Student: What is the target?

Tutor: It is bacterial uS8, a protein of the small ribosomal subunit. The site combines one of its helices with neighbouring loops and a strand.

Student: The target sequence is MSMTDPVADLLTRIRNVNVLGRKSVSAPYSRIKEQILSTLKREGFIADFRVEGEIPTKNLIIDLKYGPEGEMVIRRIDRVSSPGCRVYSSVADLPVIRDGQGIMVISTSHGILSDNEARQQNVGGELICQVY

The starting 82-residue minibinder is MKKNFKKDLEKALEKIGEFIREVFKDEGLSLKDKEIMDKFEERFLRNASANIENAIGRRISKEEFEVGYKALVKFLKKLREE

This is the structural model for those sequences.
């Protein structure tokens, strides 16, 4: 599979499984993916994630979250910054997603944070993806 | 209801069809598999408001949703027959 953007690959795997309504999805392990998932979990967009397997076939297993009648919790998940076109923002310029109903996932010097966490810590960074 | 909603809906249904085909291709699934498609249609329609709005690119009114839902049902039936 093309790995020119491993983060985009993760988001596609989540998007596909989310629309199919499956409980879980797997992706090859990397630290940046794990940090993105940790942010999504803290913000309530996924139920959980875990690391499975051993070197060299280590995977992230992601448990998706659905409402009581099967409603999608992640309604949309979009890559923002890409290797061919990086996107950065200062804390002052961070956008508000869906009138506060969504988040921006941001890579900062303090780790990968949501826009609210980045504002609280007064840091900007690279805009990874938006979720709502 | 917005003036051009039906034209926007037609374009949105084309985008939805492309998205569904890509998902099924990526996941190794067939639109001809009755069990998979029955489950998929039920879930996709349960989230019809989100799915239509994502494809149109804006929120839609209750009136627009009623039209869009009926069109989406017909579109999904047509899609699985191809």
């Amino acid at each position: 599979m093309s790995m020119t953007d491993p983060v985009a690959d993760l988001l596609t795997r989540i998007r596909n499984v989310n629309v199919l309504g499956r409980k879980s999805v797997s992706a090859p392990y990397s630290r940046i993916k794990e940090q993105i998932l940790s942010t999504l979990k803290r913000e309530g967009f996924i139920a959980d994630f875990r690391v499975e397997g051993e070197i060299p076939t280590k995977n992230l297993i992601i448990d998706l979250k659905y409402g009581p009648e099967g409603e999608m919790v992640i309604r949309r998940i979009d890559r923002v910054s890409s290797p061919g076109c990086r996107v950065y923002s200062s804390v002052a310029d961070l956008p508000v997603i869906r009138d506060g109903q969504g988040i921006m996932v941001i890579s900062t010097s303090h780790g990968i944070l949501s826009d609210n966490e980045a504002r609280q810590q007064n840091v900007g960074g690279e805009l990874i993806c938006q979720v709502y | 209801m917005k003036k051009n909603f039906k034209k926007d809906l037609e374009k949105a249904l084309e985008k939805i069809g492309e998205f569904i085909r890509e998902v099924f291709k990526d996941e190794g699934l067939s639109l001809k598999d009755k069990e998979i498609m029955d489950k998929f249609e039920e879930r996709f329609l349960r989230n019809a408001s989100a799915n239509i709005e994502n494809a149109i690119g804006r929120r839609i009114s209750k009136e627009e949703f009623e039209v869009g839902y009926k069109a989406l049902v017909k579109f999904l039936k047509k899609l699985r027959e191809e």

How do they meet?

Tutor: The binder's first two helices flank target V19 and L20, and the second continues past target G70, M72 and R75. All structures and binding outcomes here are computed predictions, with nothing measured in an assay.

Student: What does binder F19→Y do?

Tutor: It is predicted to diminish binding sharply. In the first helix, F19 rests against target R15 and V19, whereas the mutant has no reliable docked arrangement. The added hydroxyl may fit poorly there.

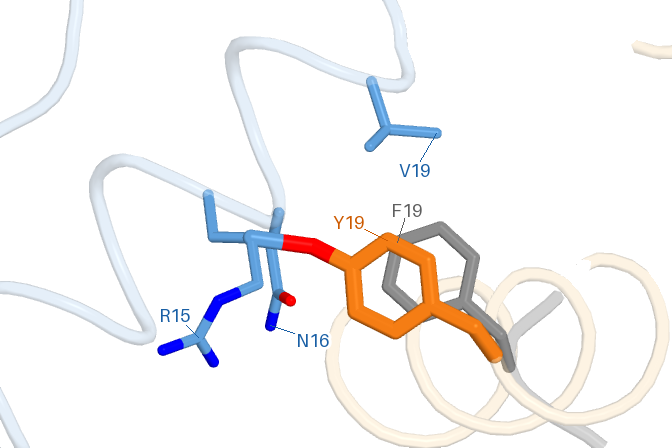
F19→Y beside target R15, N16 and V19, with the old side chain gray, the new one orange and target residues blue. Each close-up shows one of several predicted models, with close polar atoms joined by dashes; the text counts only contacts that most of the models share.

Student: And F44→V + N47→L + A50→Y, in the second helix?

Tutor: The set is predicted to be tolerated, with little change, and is not kept. Position 44 lets go of target V19. L47 lies against target E69, G70 and E71 but cannot make asparagine's hydrogen bond to the M72 backbone. Y50 now bonds to that backbone, perhaps compensating.

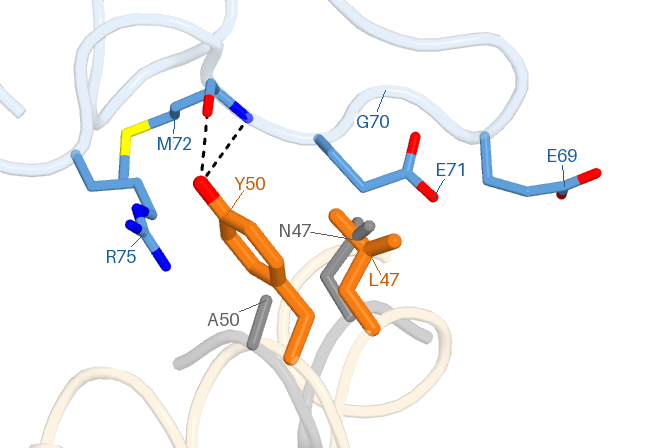
N47→L + A50→Y near target E69 to M72 and R75, with the old binder overlaid on the new pose.

Student: What about N47→Q + N51→S?

Tutor: That is a predicted loss. Q47 still bonds to the target M72 backbone, while S51 gives up a faint contact with M72. Glutamine's extra length or serine's shorter reach could be responsible.

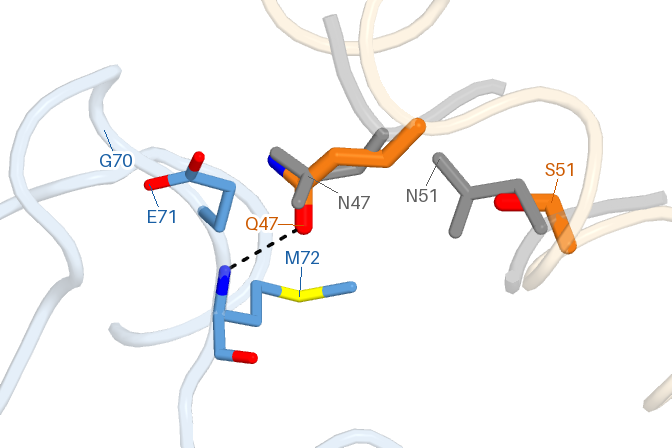
N47→Q + N51→S beside target G70, E71 and M72.

Student: How does L31→I + R43→F + S49→E fare?

Tutor: The modelled interface improves, making this the best design so far. Binder R43 touched target G21 and bonded to the G70 backbone; F43 instead nestles among V19, L20, G21, Y66 and M72. A ring plausibly suits this largely nonpolar patch. Loop residue 31 stays off the target and 49 only grazes target R75, though neither can be ruled out as a contributor.

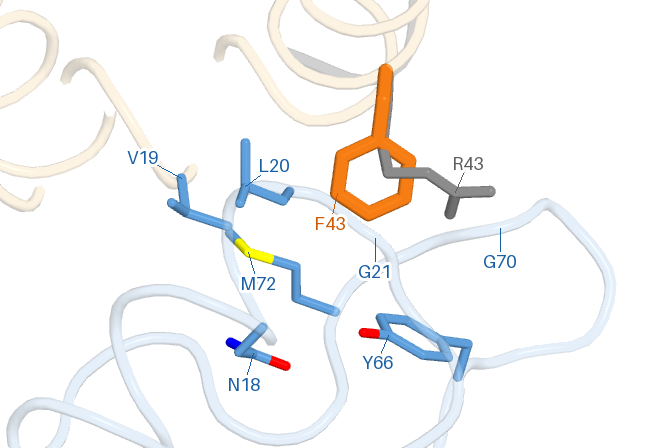
R43→F among target V19, L20, G21, Y66 and M72.

Student: From there, what does F43→Y do?

Tutor: It is expected to reduce affinity greatly. Y43 keeps the same neighbours and adds hydrogen bonds to the target N18 and G70 backbones, so the contacts do not explain the loss.

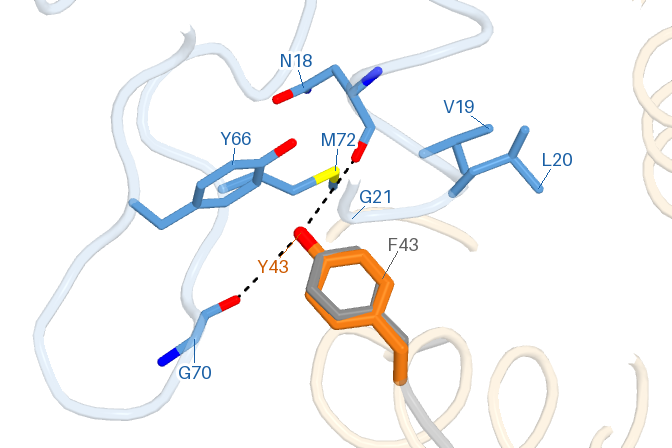
F43→Y with target N18, Y66 and G70.

Student: And N47→Y?

Tutor: A large predicted loss follows. Binder N47 now bonds to the backbones of both target G70 and M72, and with tyrosine no dependable pose emerges. The ring is probably too bulky against this loop.

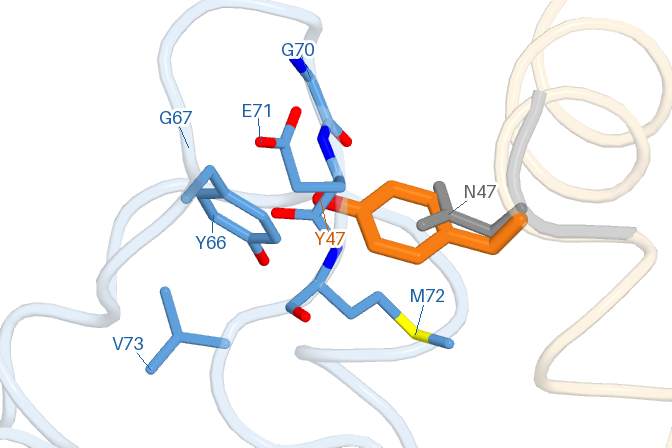
N47→Y overlaid on the earlier pose, near target Y66, G70 and M72.

Student: What of F24→I + D26→H + E53→Q?

Tutor: They are predicted to be severely damaging, leaving the pose uncertain. Binder F24 only brushed target L20, but D26 hydrogen-bonded to N16 and E53 formed salt bridges with R75 and R98. Removing both acids may matter, though their effects are not separated.

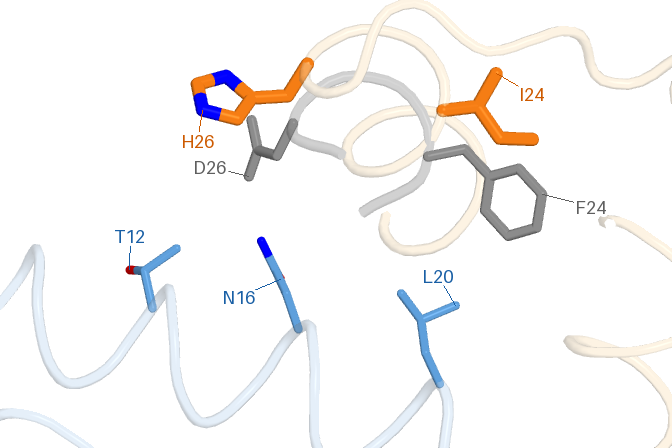
D26→H + F24→I overlaid on the earlier pose, near target T12, N16 and L20.

Student: And F19→V + N47→D + E49→N?

Tutor: These are predicted to diminish binding steeply, and no convincing complex forms. Valine lacks the ring that covered target R15 and V19. Aspartate cannot donate hydrogen bonds as asparagine does, and brings negative charge near target E71. Position 49 had little contact to lose.

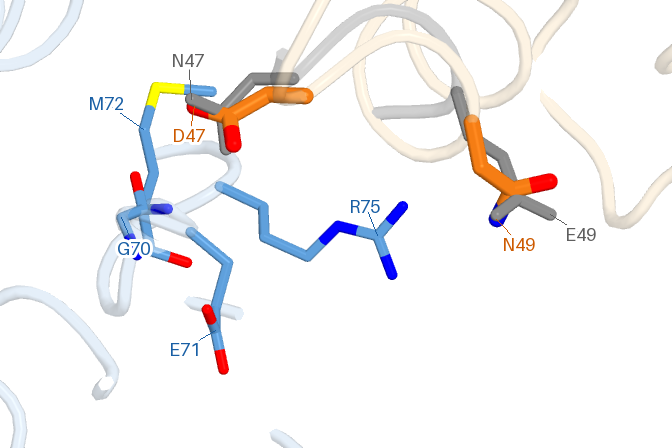
N47→D + E49→N overlaid on the earlier pose, near target G70, E71, M72 and R75.

Student: How about L29→Y + F43→L + E49→L?

Tutor: The modelled interface deteriorates badly. In the binder's loop, Y29 retains target L20 and gains a hydrogen bond to R22. However, L43 reaches only L20 and G70, abandoning most of the ring's patch, and L49 leaves R75. The thinner packing at 43 is a plausible cause.

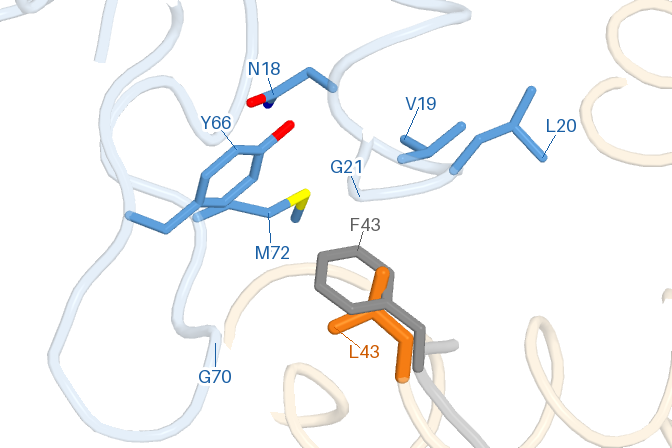
F43→L near target V19, L20, Y66 and G70.

Student: What does N47→A do?

Tutor: It is expected to reduce affinity drastically, with no settled pose. A methyl group cannot bond to the target G70 and M72 backbones, which suggests those bonds help anchor the second helix.

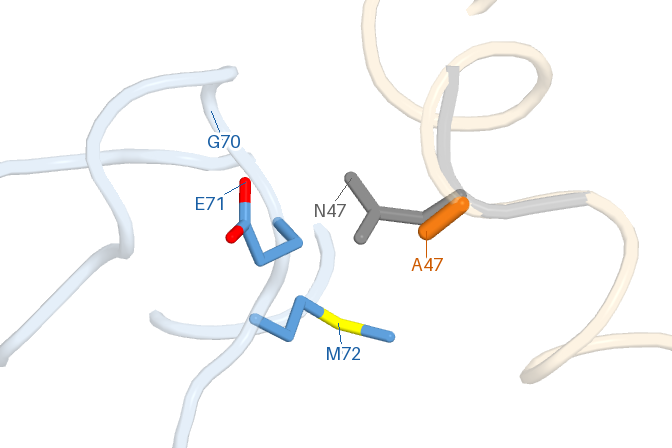
N47→A overlaid on the earlier pose, beside target G70, E71 and M72.

Student: And V23→R + E49→T?

Tutor: The pair is predicted to be highly damaging, and its placement is unresolved. Binder V23 sat against target N16, V19 and L20, where a long, charged side chain probably fits poorly. The substitution at 49, beside target R75, may contribute too.

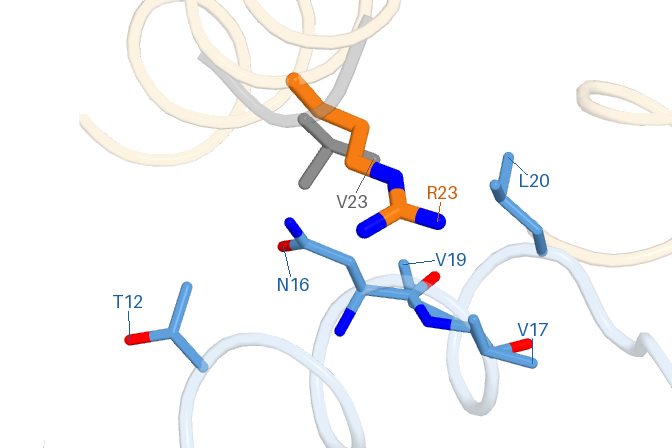
V23→R overlaid on the earlier pose, near target N16, V19 and L20.

Student: What about N51→H?

Tutor: It is predicted to boost binding and is carried forward. Binder N51 only skimmed target V19 and M72, whereas histidine settles against M72. Its flat ring likely offers methionine a broader surface.

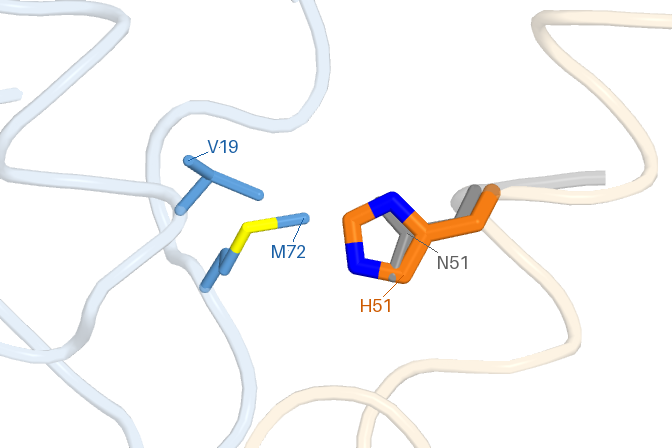
N51→H beside target V19 and M72.

Student: And R59→L, in the loop after the second helix?

Tutor: That brings a large predicted loss, with no trustworthy pose. Binder R59 lies near the similarly charged target R98, but also hydrogen-bonds to Q101. Leucine removes both features, so relieving an apparent repulsion need not help.

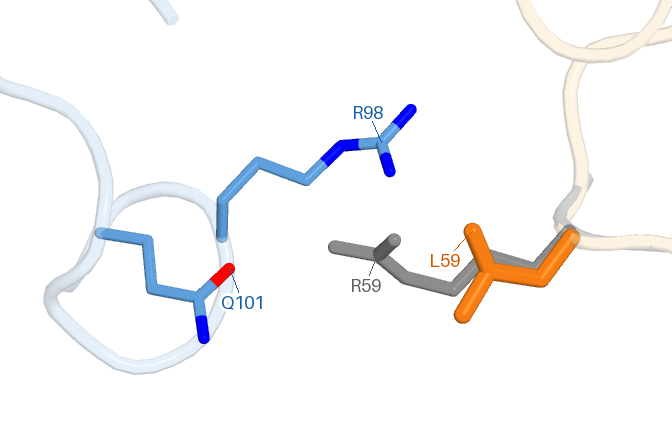
R59→L overlaid on the earlier pose, near target R98 and Q101.

Student: What happens with N47→R + R59→L?

Tutor: The modelled interface deteriorates greatly here too, although a pose forms. R47 bonds to the target N18 and G70 backbones but no longer to M72's, and binder F43 loses M72, perhaps through crowding. L59 merely grazes target R98. Since R59→L fares poorly alone, R47's share is unclear.

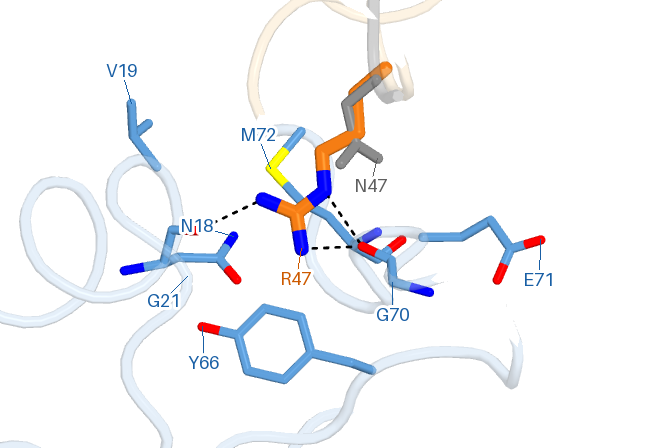
N47→R among target N18, Y66, G70 and M72.

Student: And F43→W + N54→Q?

Tutor: They are predicted to diminish binding heavily. W43 bonds to the target V19 backbone but stops packing against V19 and M72. Q54 still touches target R76, yet loses N54's hydrogen bonds with R75 and R76. Either larger side chain may upset the fit.

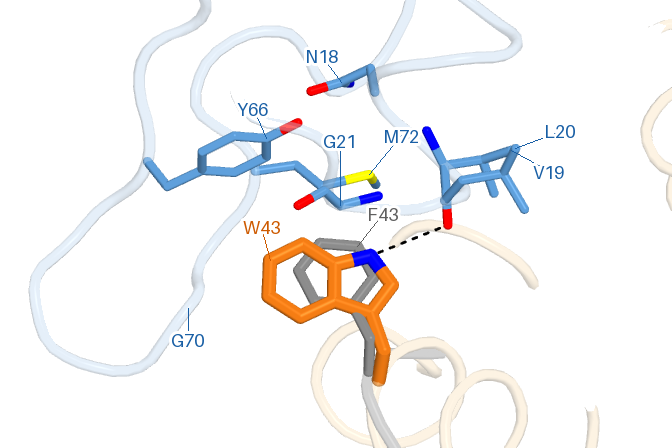
F43→W near target V19, L20, Y66 and M72.

Student: How does F43→H + L79→F fare?

Tutor: It is predicted to be advantageous and becomes the best design so far. H43 gives up target M72 but keeps V19, L20, G21 and Y66, adding hydrogen bonds to the N18 and G21 backbones. Binder F24 also closes onto L20. A compact polar ring may suit this pocket, although F79, off the interface in the third helix, could help indirectly.

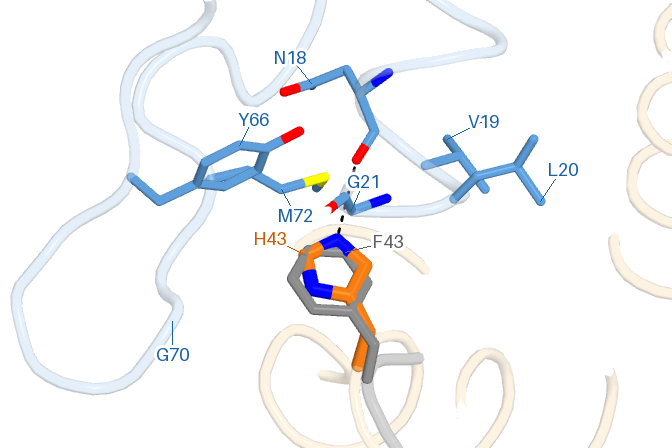
F43→H among target N18, V19, L20, G21 and Y66.

Student: What about E53→R + R59→Y?

Tutor: These are expected to reduce affinity substantially. Position 53 trades salt bridges with target R75 and R98 for a positive charge beside R75, a likely repulsion. Y59 keeps the bond to Q101 but leaves R98, and binder H43 and F44 slip off target V19.

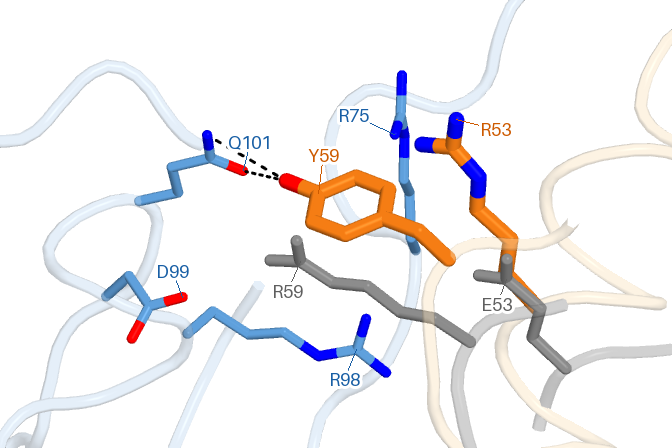
R59→Y + E53→R near target R75, R98, D99 and Q101.

Student: And F40→A + F44→Y?

Tutor: That is a predicted loss, though a smaller one. Binder F40 covered target V19 and L20, while alanine scarcely reaches L20. Y44 still meets V19, so the lost nonpolar cover is the likelier cause.

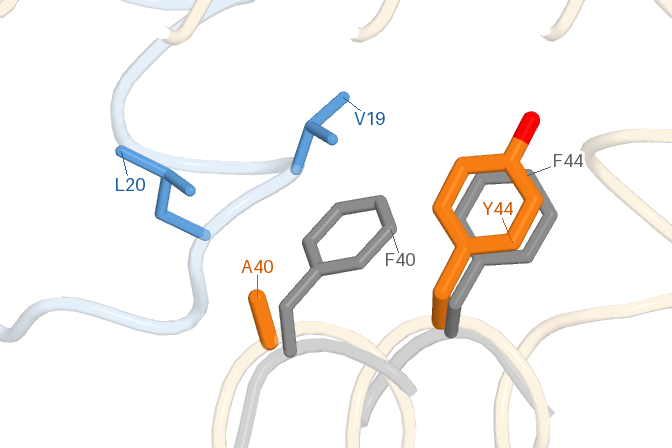
F40→A + F44→Y beside target V19 and L20.

Student: Which design comes out best overall?

Tutor: The one carrying L31→I + R43→H + S49→E + N51→H + L79→F. It has a confidently modelled interface and a large predicted gain over the start.

Its sequence is MKKNFKKDLEKALEKIGEFIREVFKDEGLSIKDKEIMDKFEEHFLRNAEAHIENAIGRRISKEEFEVGYKALVKFLKKFREE

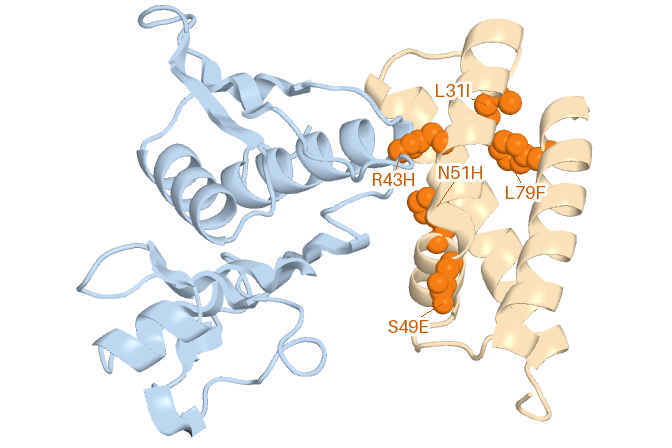
The final complex, with the target pale blue, the binder pale orange and side chains that differ from the start as orange spheres.

Student: So what does this target want from a binder?

Tutor: The predictions favor nonpolar cover over target V19 and L20, supplied by binder F19, V23, L29, F40 and F44. They favor a compact ring at 43, especially histidine, and histidine at 51 against target M72. Binder N47 and N54 provide short amides for bonding to the target backbone, D26 pairs with target N16, E53 with R75 and R98, and R59 with Q101. Several of these preferences rest only on combined substitutions.

The predictions disfavor tyrosine at 19 or 43, alanine or tyrosine at 47, and leucine at 59. Less certainly, they argue against shrinking 40, enlarging 43 to tryptophan, or putting positive charge at 23 or 53. An extra hydrogen bond alone does not guarantee a predicted gain.